Q: The target is a TraE/TraK family type IV conjugative transfer system protein from Enterobacteriaceae, possibly just one domain of it, and the binder is a 75-residue minibinder.

Target sequence: TTPLTFNRPFISDSKGVDAPGLTQFAASFIYWRLNVTPENIDNNQKMILGFVPSDERDELKKALDIEAERIRKAGISTQFDTKEIRFMDDGSVQYSGVLKSSTTNGVIITPMKDQEKTYRLKLSYENGVINLHSFEELQPV

Starting design: QSERRRRARFVASLLRPMFKEGMSVKEMKKMLKQMSKRYPPEFREFFERLIAAFDEYERNGGSSNLEEAAFAALA

A model of the two together, with the target as the first chain:
């Protein structure tokens, strides 16, 4: 039995992790990274990086900096339409869906080709602290 | 009651990265407004309370402790 859940399906209780809280954070990380505009990208990325342990930031920060440069330079806006959430045996969570993009020069908005994307996130909850350990785009097989 | 407390704790945990990353009050309000639209309506009360606390902080010329005011708004 699972007497202490927070109204949401659990993905991993084996590490004393608050499953409803972790699921909400996973969804938040997906939102912040994949629903971006030139206007919100900086703040969205601050939210993501604020949950990454200081000694683990380098790889994700590099990827996020590249994304932010692209978003700002090309005037790109994106939205992620989640189609499937898979909870993995190792406690990570996998989001599959469609990344919809458009570009604008301030006058004309031009849709870009929809892309099917899959992401895997690894989170932990330790001493009241949520940590984002990885947020990886998975390549098609 | 326990559901309300759990939702408040979730929103409270969003404050730590905001302060850690040095977001301005204006940036924090913008993020909270963005999140209020994204999250289920039962979270809206807490986002609105935070935004109101930040508005008051700005009106008072920053005379209070922002972090204390923010966490108190969620109590």
């Amino acid at each position: 039995t699972t007497p202490l859940t927070f109204n949401r399906p659990f993905i991993s209780d084996s590490k004393g992790v608050d499953a409803p809280g972790l699921t909400q954070f996973a969804a938040s990380f997906i939102y912040w990274r994949l629903n971006v505009t030139p206007e919100n990208i900086d703040n969205n990325q601050k939210m993501i990086l604020g949950f990454v342990p200081s000694d683990e930031r380098d790889e994700l920060k590099k990827a996020l900096d590249i994304e932010a440069e692209r978003i700002r330079k090309a005037g790109i806006s994106t939205q992620f339409d989640t189609k499937e959430i898979r909870f993995m045996d190792d406690g990570s969570v996998q989001y599959s869906g469609v990344l919809k993009s458009s570009t604008t020069n301030g006058v004309i908005i031009t849709p870009m080709k929809d892309q099917e994307k899959t992401y895997r996130l690894k989170l932990s909850y330790e001493n009241g602290v949520i940590n984002l350990h990885s947020f990886e785009e998975l390549q098609p097989v | 009651q326990s559901e309300r407390r759990r939702r408040a704790r979730f929103v409270a945990s969003l404050l730590r990265p905001m302060f850690k990353e040095g977001m301005s009050v204006k940036e924090m309000k913008k993020m909270l407004k963005q999140m209020s639209k994204r999250y289920p309506p039962e979270f809206r009360e807490f986002f609105e309370r935070l935004i109101a606390a930040f508005d008051e902080y700005e009106r008072n010329g920053g005379s209070s402790n922002l972090e204390e005011a923010a966490f108190a708004a969620l109590a």

How does the binder sit?

A: The structures and the effects of each sequence change are computed, not measured. The binder's first helix lays Phe10, Leu14, Pro17 and Met18 along a largely hydrophobic surface that includes target Phe25, Trp32, Met47 and Phe51. Its second helix brings Met31 and Met35 against target Trp32. At the edge, binder Glu21 and Glu27 form salt bridges with target Arg57 and Lys46, respectively.

Q: The first trial is p.Arg6Ile + p.Leu14Phe. Binder Arg6 has no steady contact, while Leu14 rests on target Trp32 and Met47. Does the variant hold onto the target as well as before?

A: No, it is predicted to hold on far less well, and no reliable pose emerges. A rigid ring may not fit where leucine does, though the two replacements cannot be separated.

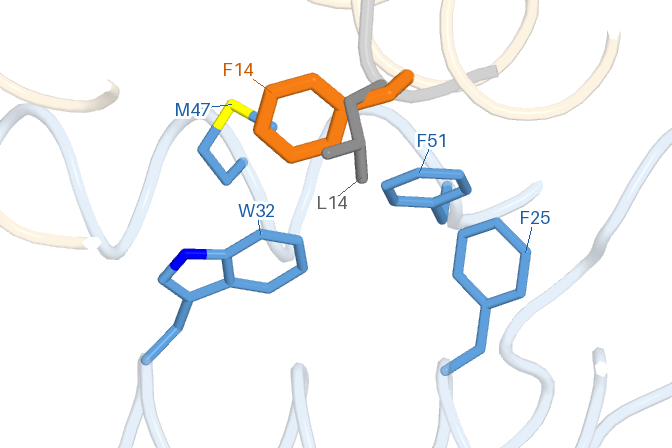
p.Leu14Phe laid onto the earlier pose near target Trp32 and Met47, with the old side chain gray, the new one orange and target residues blue. These views use one predicted model apiece and draw its polar contacts as dashes; the text follows the consensus of the predictions, so the two can differ.

Q: Binder Gln34 grazes target Tyr31, Asn40 and Asn44, and Arg38 lies against target Tyr31. Does p.Gln34Ala + p.Arg38Met leave binding intact?

A: Yes, predicted binding is essentially untouched, and the starting sequence remains the working design. Met38 packs on target Ala27 and Tyr31, Ala34 only brushes Tyr31, and binder Lys20 loses its hydrogen bond to the target's Gly50 backbone. The replacements may both be neutral, or may offset each other.

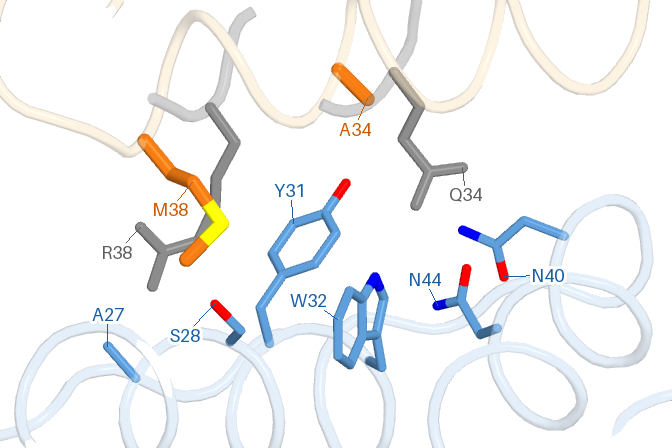
p.Gln34Ala + p.Arg38Met near target Ala27, Tyr31, Asn40 and Asn44.

Q: Take p.Arg6Val + p.Leu14Gln, again changing the binder's free Arg6 and the Leu14 that meets target Trp32 and Met47. Is binding up, down or flat?

A: Down, sharply, in the prediction, with no dependable placement. A polar amide probably suits this greasy patch poorly, although Val6 may share the blame.

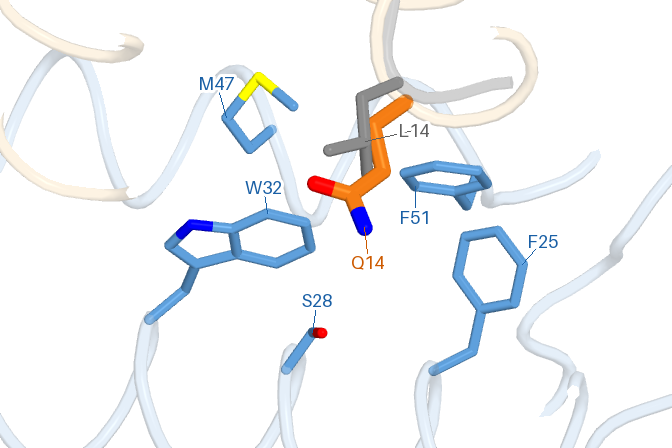
p.Leu14Gln laid onto the earlier pose near target Phe25, Trp32 and Met47.

Q: Binder Glu21 lies on target Lys46 and Gly50 and pairs with Arg57, while binder Lys30 skims target Glu39. Is p.Glu21Asp + p.Lys30Phe a stronger binder than the working design?

A: No, it is predicted to be much weaker, and its position is uncertain. Aspartate keeps the charge but may be too short to reach target Arg57, and Phe30 removes a positive charge near an acidic residue.

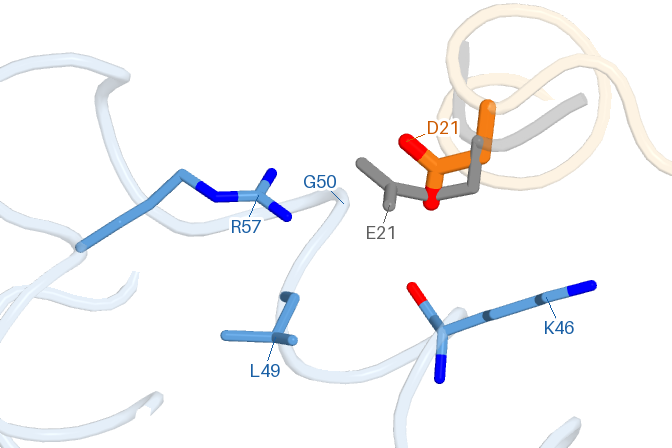
p.Glu21Asp laid onto the earlier pose near target Lys46, Gly50 and Arg57.

Q: Binder Glu3 has no regular partner, and Met31 nestles among target Trp32, Asn43, Asn44 and Met47. Tell me whether p.Glu3Pro + p.Met31Gln affects binding.

A: It seems to: predicted binding weakens greatly, leaving no trustworthy pose. Glutamine is about as long as methionine but would bury polar atoms against target Trp32 and Met47. Proline could also disturb the start of the binder's helix.

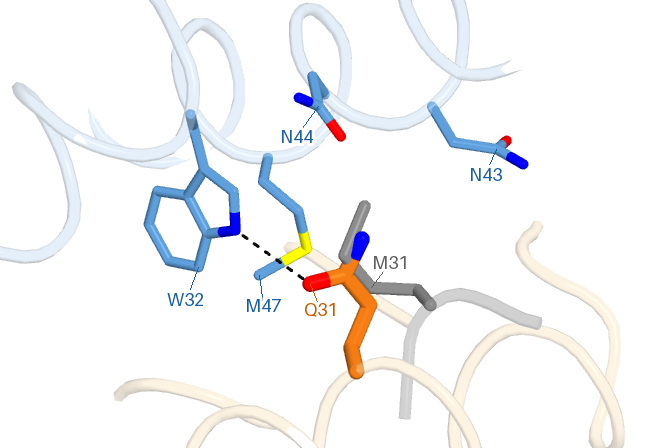
p.Met31Gln near target Trp32, Asn43, Asn44 and Met47.

Q: In p.Arg6Phe + p.Lys20Ile, binder Arg6 starts without a partner. Binder Lys20 touches target Gly50 and hydrogen-bonds to its backbone, close to the like-charged Arg57. Should this pair be carried forward?

A: No, it is expected to undermine binding badly. Phe6 finds target Gly21, but Ile20 has no lasting contact, the binder shifts, and its Glu27 loses the salt bridge to target Lys46. Isoleucine cannot supply lysine's hydrogen bond, which may be part of the cost.

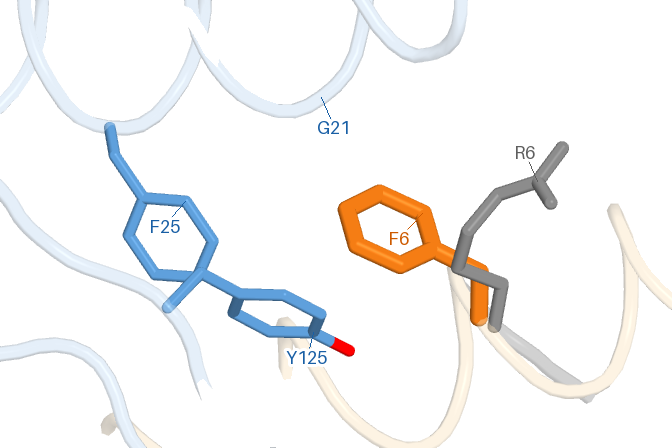
p.Arg6Phe near target Gly21, Phe25 and Tyr125, with the old binder laid onto the new pose.

Q: Binder Phe10 packs against target Gln24 and Phe25, while Arg6 remains unengaged. Does the p.Arg6Leu + p.Phe10Glu variant hold on as well as before?

A: No, its predicted hold is far poorer, with no settled pose. Putting a charge where an aromatic ring meets target Phe25 is the likelier cause, though Leu6 is not tested alone.

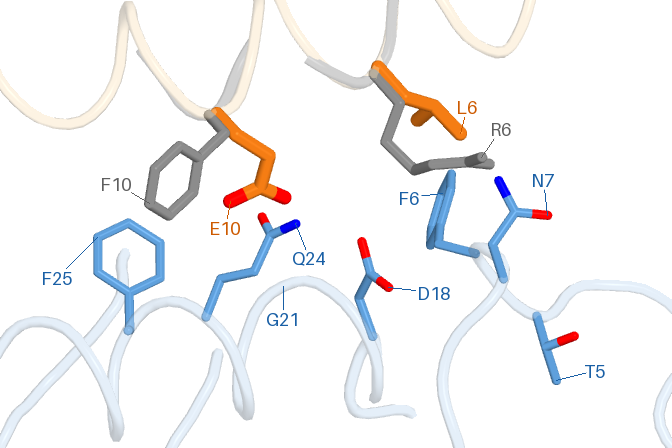
p.Arg6Leu + p.Phe10Glu laid onto the earlier pose near target Gly21, Gln24 and Phe25.

Q: Does p.Gln34His leave binding intact? Binder Gln34 lies lightly against target Tyr31, Asn40 and Asn44.

A: No, it impairs predicted binding. His34 packs on target Tyr31 and hydrogen-bonds to it, while binder Lys20 loses its bond to target Gly50. That bond also disappears in the second trial at no net cost, so the contacts do not readily explain the decline.

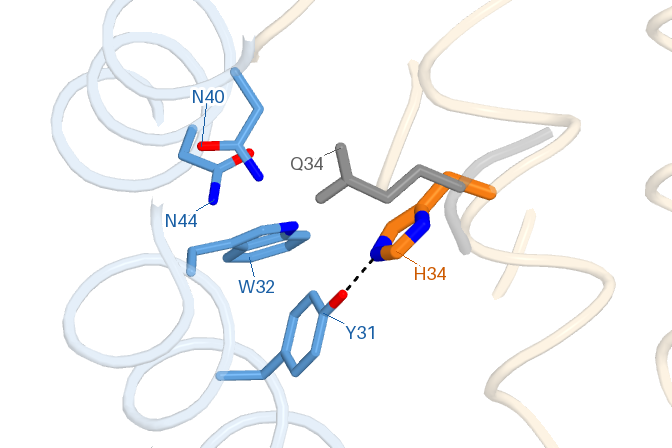
p.Gln34His near target Tyr31, Trp32, Asn40 and Asn44.

Q: Binder Arg38 rests on target Tyr31. Up, down or flat for p.Arg38Trp?

A: Up, by a large predicted margin, and this becomes the working design. Trp38 spreads across target Ala27, Ser28 and Tyr31. Binder Arg16 gains a hydrogen bond to the target's Ile130 backbone, though binder Leu14 eases off target Met47. An uncharged side chain that covers more of this surface probably suits it better than arginine.

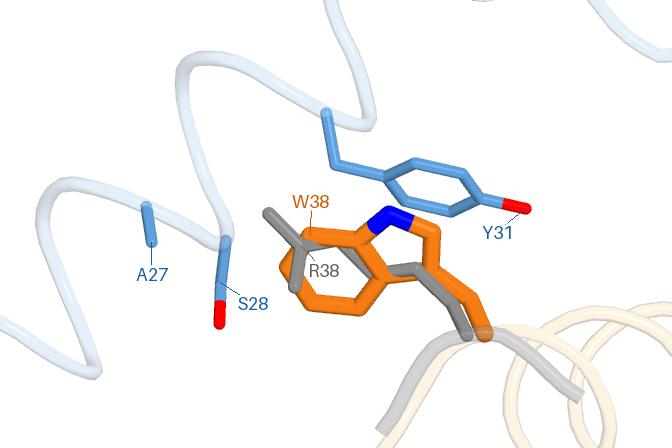
p.Arg38Trp near target Ala27, Ser28 and Tyr31.

Q: Binder Leu14 now packs on target Trp32, and binder Phe43 on target Gln24. Is p.Leu14Val + p.Phe43Ile stronger than the working design?

A: No, it is computed to be far weaker. Ile43 keeps the contact with target Gln24, but Val14 only grazes target Phe25, Met47 and Phe51. The pose moves, and binder Arg16 and Lys20 lose their hydrogen bonds to the target's backbone. Valine may be too short here, and its branching favors a helix less than leucine's does.

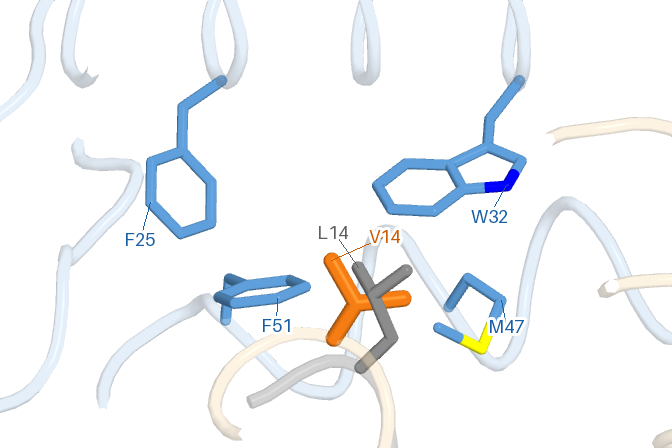
p.Leu14Val near target Phe25, Trp32, Met47 and Phe51.

Q: Binder Phe10 sits on target Gln24 and Phe25, and binder Glu27 touches target Asn43 and pairs with Lys46. Does p.Phe10Trp + p.Glu27Arg affect binding?

A: It seems to: modelled binding falls steeply, and the binder cannot be placed with confidence. Arg27 would face target Lys46 with a like charge, and tryptophan may be too bulky for the phenylalanine's place.

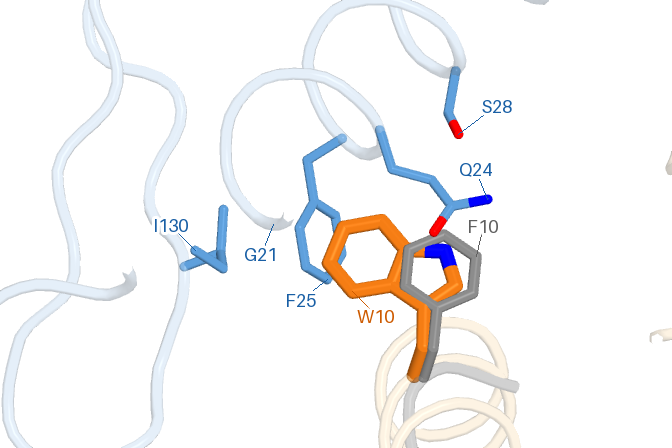
p.Phe10Trp laid onto the earlier pose near target Gln24, Phe25 and Ile130.

Q: Binder Trp38 covers target Ala27, Ser28 and Tyr31, while the binder's terminal Ala75 has no steady contact. Should p.Trp38Met + p.Ala75Gln go forward?

A: Yes, it boosts predicted binding and becomes the working design. Met38 lies on target Ser28, Tyr31 and Trp32, and Gln75 stays free. Binder Gln34 trades a hydrogen bond with target Tyr31 for one with Asn40, and binder Leu14 loosens from target Trp32. Flexible methionine may settle better among the rings, though Gln75 could contribute indirectly. The earlier flat result with Met38 came without Gln34, hinting that the two work together.

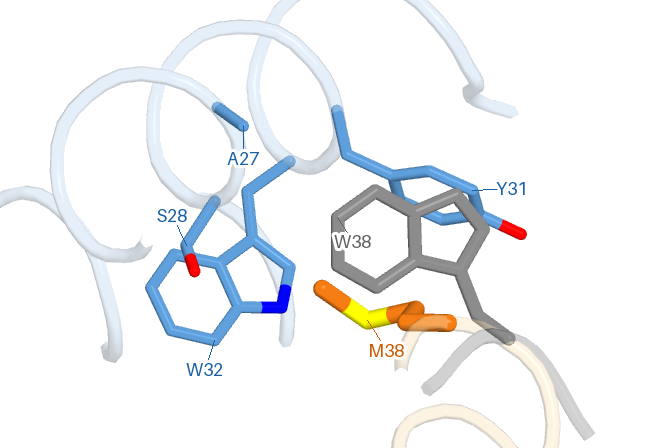
p.Trp38Met near target Ser28, Tyr31 and Trp32.

Q: Binder Leu14 now brushes target Phe25, Trp32, Met47 and Phe51, and binder Lys20 still bonds to the target's Gly50 backbone. Does p.Leu14Thr + p.Lys20Ser hold on as well as before?

A: No, it is expected to hold on much less well, with no convincing pose. Threonine brings a hydroxyl into hydrophobic surroundings, and serine is probably too short to make lysine's bond.

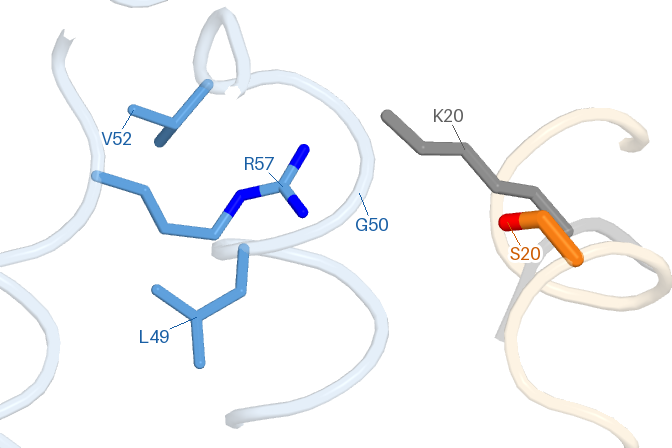
p.Lys20Ser near target Leu49, Gly50, Val52 and Arg57.

Q: Binder Phe10 meets target Gln24 and Phe25. Binder Glu27 packs on target Asn43, has a backbone hydrogen bond with it, and pairs with Lys46. Does p.Phe10Leu + p.Glu27Ile leave binding intact?

A: No, predicted binding is severely impaired. In a shifted pose, Leu10 touches target Val17, Phe25 and Ile130, and Ile27 keeps only the packing on Asn43. The salt bridges to target Lys46 and Arg57 are both gone, and the added hydrophobic contacts apparently do not compensate.

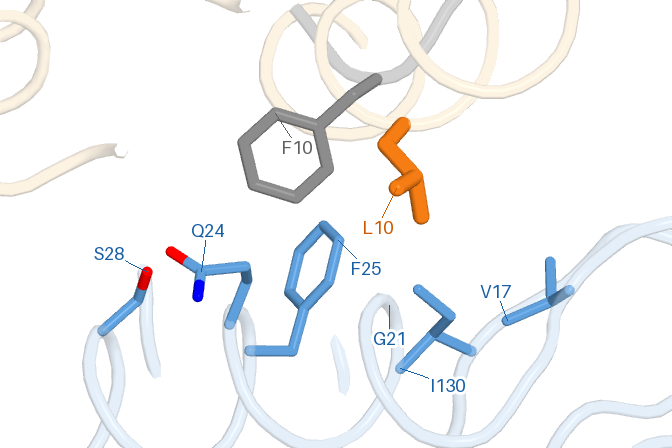
p.Phe10Leu near target Val17, Gln24, Phe25 and Ile130.

Q: Binder Met31 contacts target Trp32, Asn43, Asn44 and Met47, and binder Met38 contacts target Ser28, Tyr31 and Trp32. Up, down or flat for p.Met31Ser + p.Met38Ile?

A: Down, a long way, as modelled. Ser31 scarcely reaches target Asn43 and Met47, Ile38 keeps only Tyr31, and binder Gln34 loses hydrogen bonds to target Asn40 and Asn44. Neither new side chain packs on target Trp32, suggesting that methionine's reach matters.

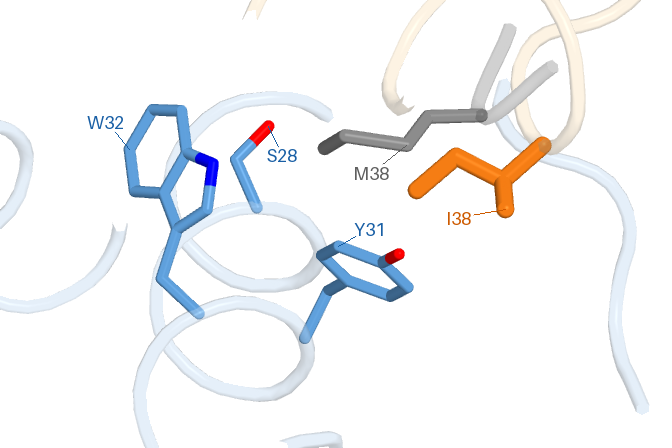
p.Met38Ile near target Ser28, Tyr31 and Trp32.

Q: Binder Tyr39 hydrogen-bonds to target Ser28, and binder Phe10 lies on target Gln24 and Phe25. Is p.Phe10Trp + p.Tyr39Phe stronger than the working design?

A: No, the prediction is much weaker. Trp10 touches target Gly21, Leu22, Phe25 and Ile130, while Phe39 packs on Gln24 and has no hydroxyl to offer Ser28. Binder Lys20 and Glu27 also lose their polar links to the target. The larger ring may pry those links apart, or the missing hydroxyl may be responsible.

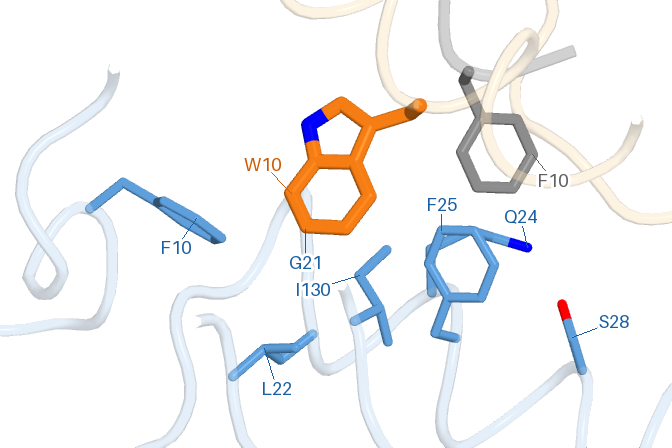
p.Phe10Trp near target Gly21, Leu22, Phe25 and Ile130.

Q: Binder Pro17 sits against target Met47, Gly50 and Phe51. Tell me whether p.Pro17Arg affects binding.

A: It seems to: computed binding weakens greatly. Arg17 keeps those contacts and hydrogen-bonds to the target's Gly50 backbone, but the binder shifts, its Lys20 loses that same bond, and its Glu21 leaves Gly50. The helix probably lies too close here to accommodate a long, charged side chain.

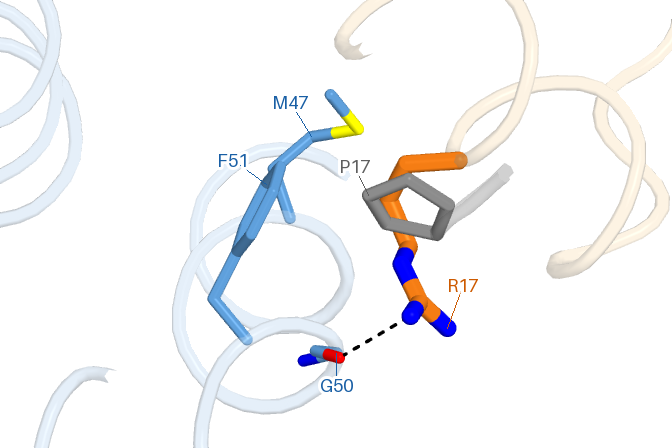
p.Pro17Arg near target Met47, Gly50 and Phe51.

Q: Binder Ser13 lightly touches target Phe25 and Phe51, and binder Pro17 rests on target Met47, Gly50 and Phe51. Should p.Ser13Asn + p.Pro17Ala be carried forward?

A: Yes, it improves predicted binding and becomes the working design. Asn13 packs on target Phe25, and Ala17 on Gly50 and Phe51. Binder Arg6 now forms a salt bridge with target Asp13, hydrogen-bonds to the Ser14 backbone and touches Ala19. Alanine may relieve a proline kink while staying small, and asparagine may fill space better than serine, but neither is isolated.

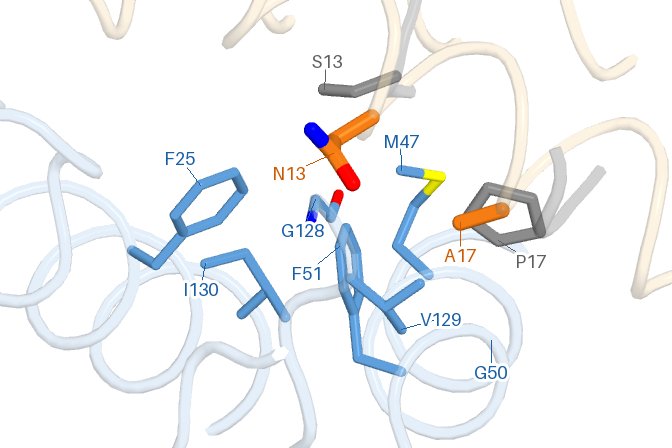
p.Ser13Asn + p.Pro17Ala near target Phe25, Met47, Gly50 and Phe51.

Q: Binder Arg7 packs and forms a salt bridge with target Asp13, and binder Met23 lies on target Asn43 and Lys46. Does p.Arg7Trp + p.Met23Val hold on as well as before?

A: No, its predicted hold is far worse, and no clear pose emerges. Tryptophan gives up the charge pairing, and valine may fall short of methionine's partners.

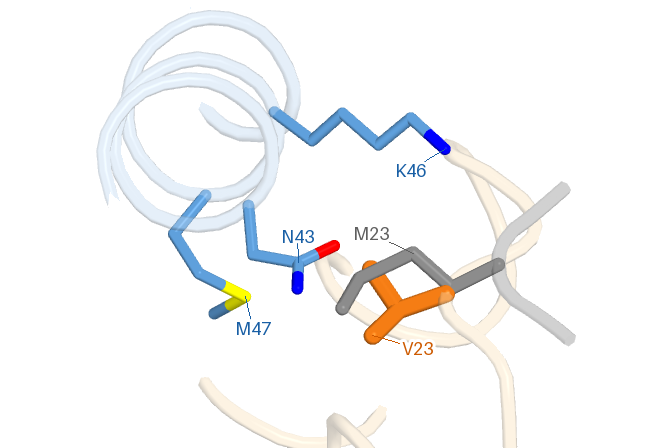
p.Met23Val near target Asn43, Lys46 and Met47.

Q: Which design is best overall?

A: The one carrying p.Ser13Asn + p.Pro17Ala + p.Arg38Met + p.Ala75Gln relative to the start. It is predicted to bind far better than the starting design, with a confidently modelled interface.

Final design: QSERRRRARFVANLLRAMFKEGMSVKEMKKMLKQMSKMYPPEFREFFERLIAAFDEYERNGGSSNLEEAAFAALQ

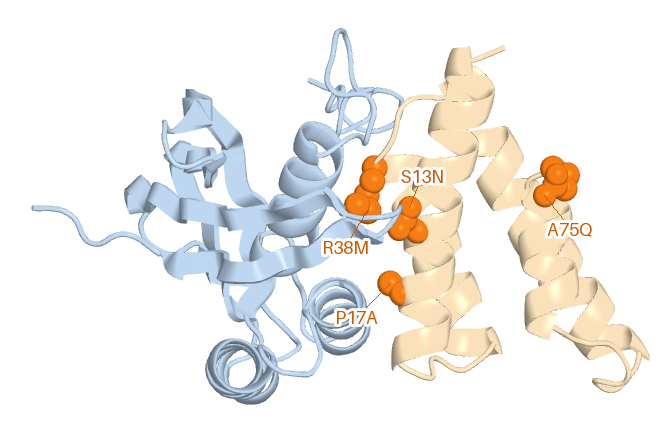
The whole final complex, with the target pale blue, the binder pale orange and side chains that differ from the start as orange spheres.

Q: What does this target want from a binder?

A: The predictions favor a closely fitted hydrophobic center. Binder Phe10 and Leu14 cover target Phe25, with Leu14 also reaching Met47 and Phe51, while binder Met31, Met35 and Met38 surround target Trp32. Binder position 38 does best with a long, uncharged side chain, and position 17 with a small one against target Gly50.

Around that center, they favor polar side chains with enough reach. Binder Arg6 and Arg7 pair with target Asp13, Glu21 with target Arg57, and Glu27 with target Lys46. Binder Lys20 bonds to the target's backbone at Gly50, Gln34 to target Asn40 and Asn44, and Tyr39 to target Ser28.

They disfavor polar or resized side chains at binder positions 10, 14 and 31, arginine at 17, histidine at 34, and shortening or removing the charged groups at the edge. Only the warnings at 17 and 34 rest on single replacements, so the others are less certain.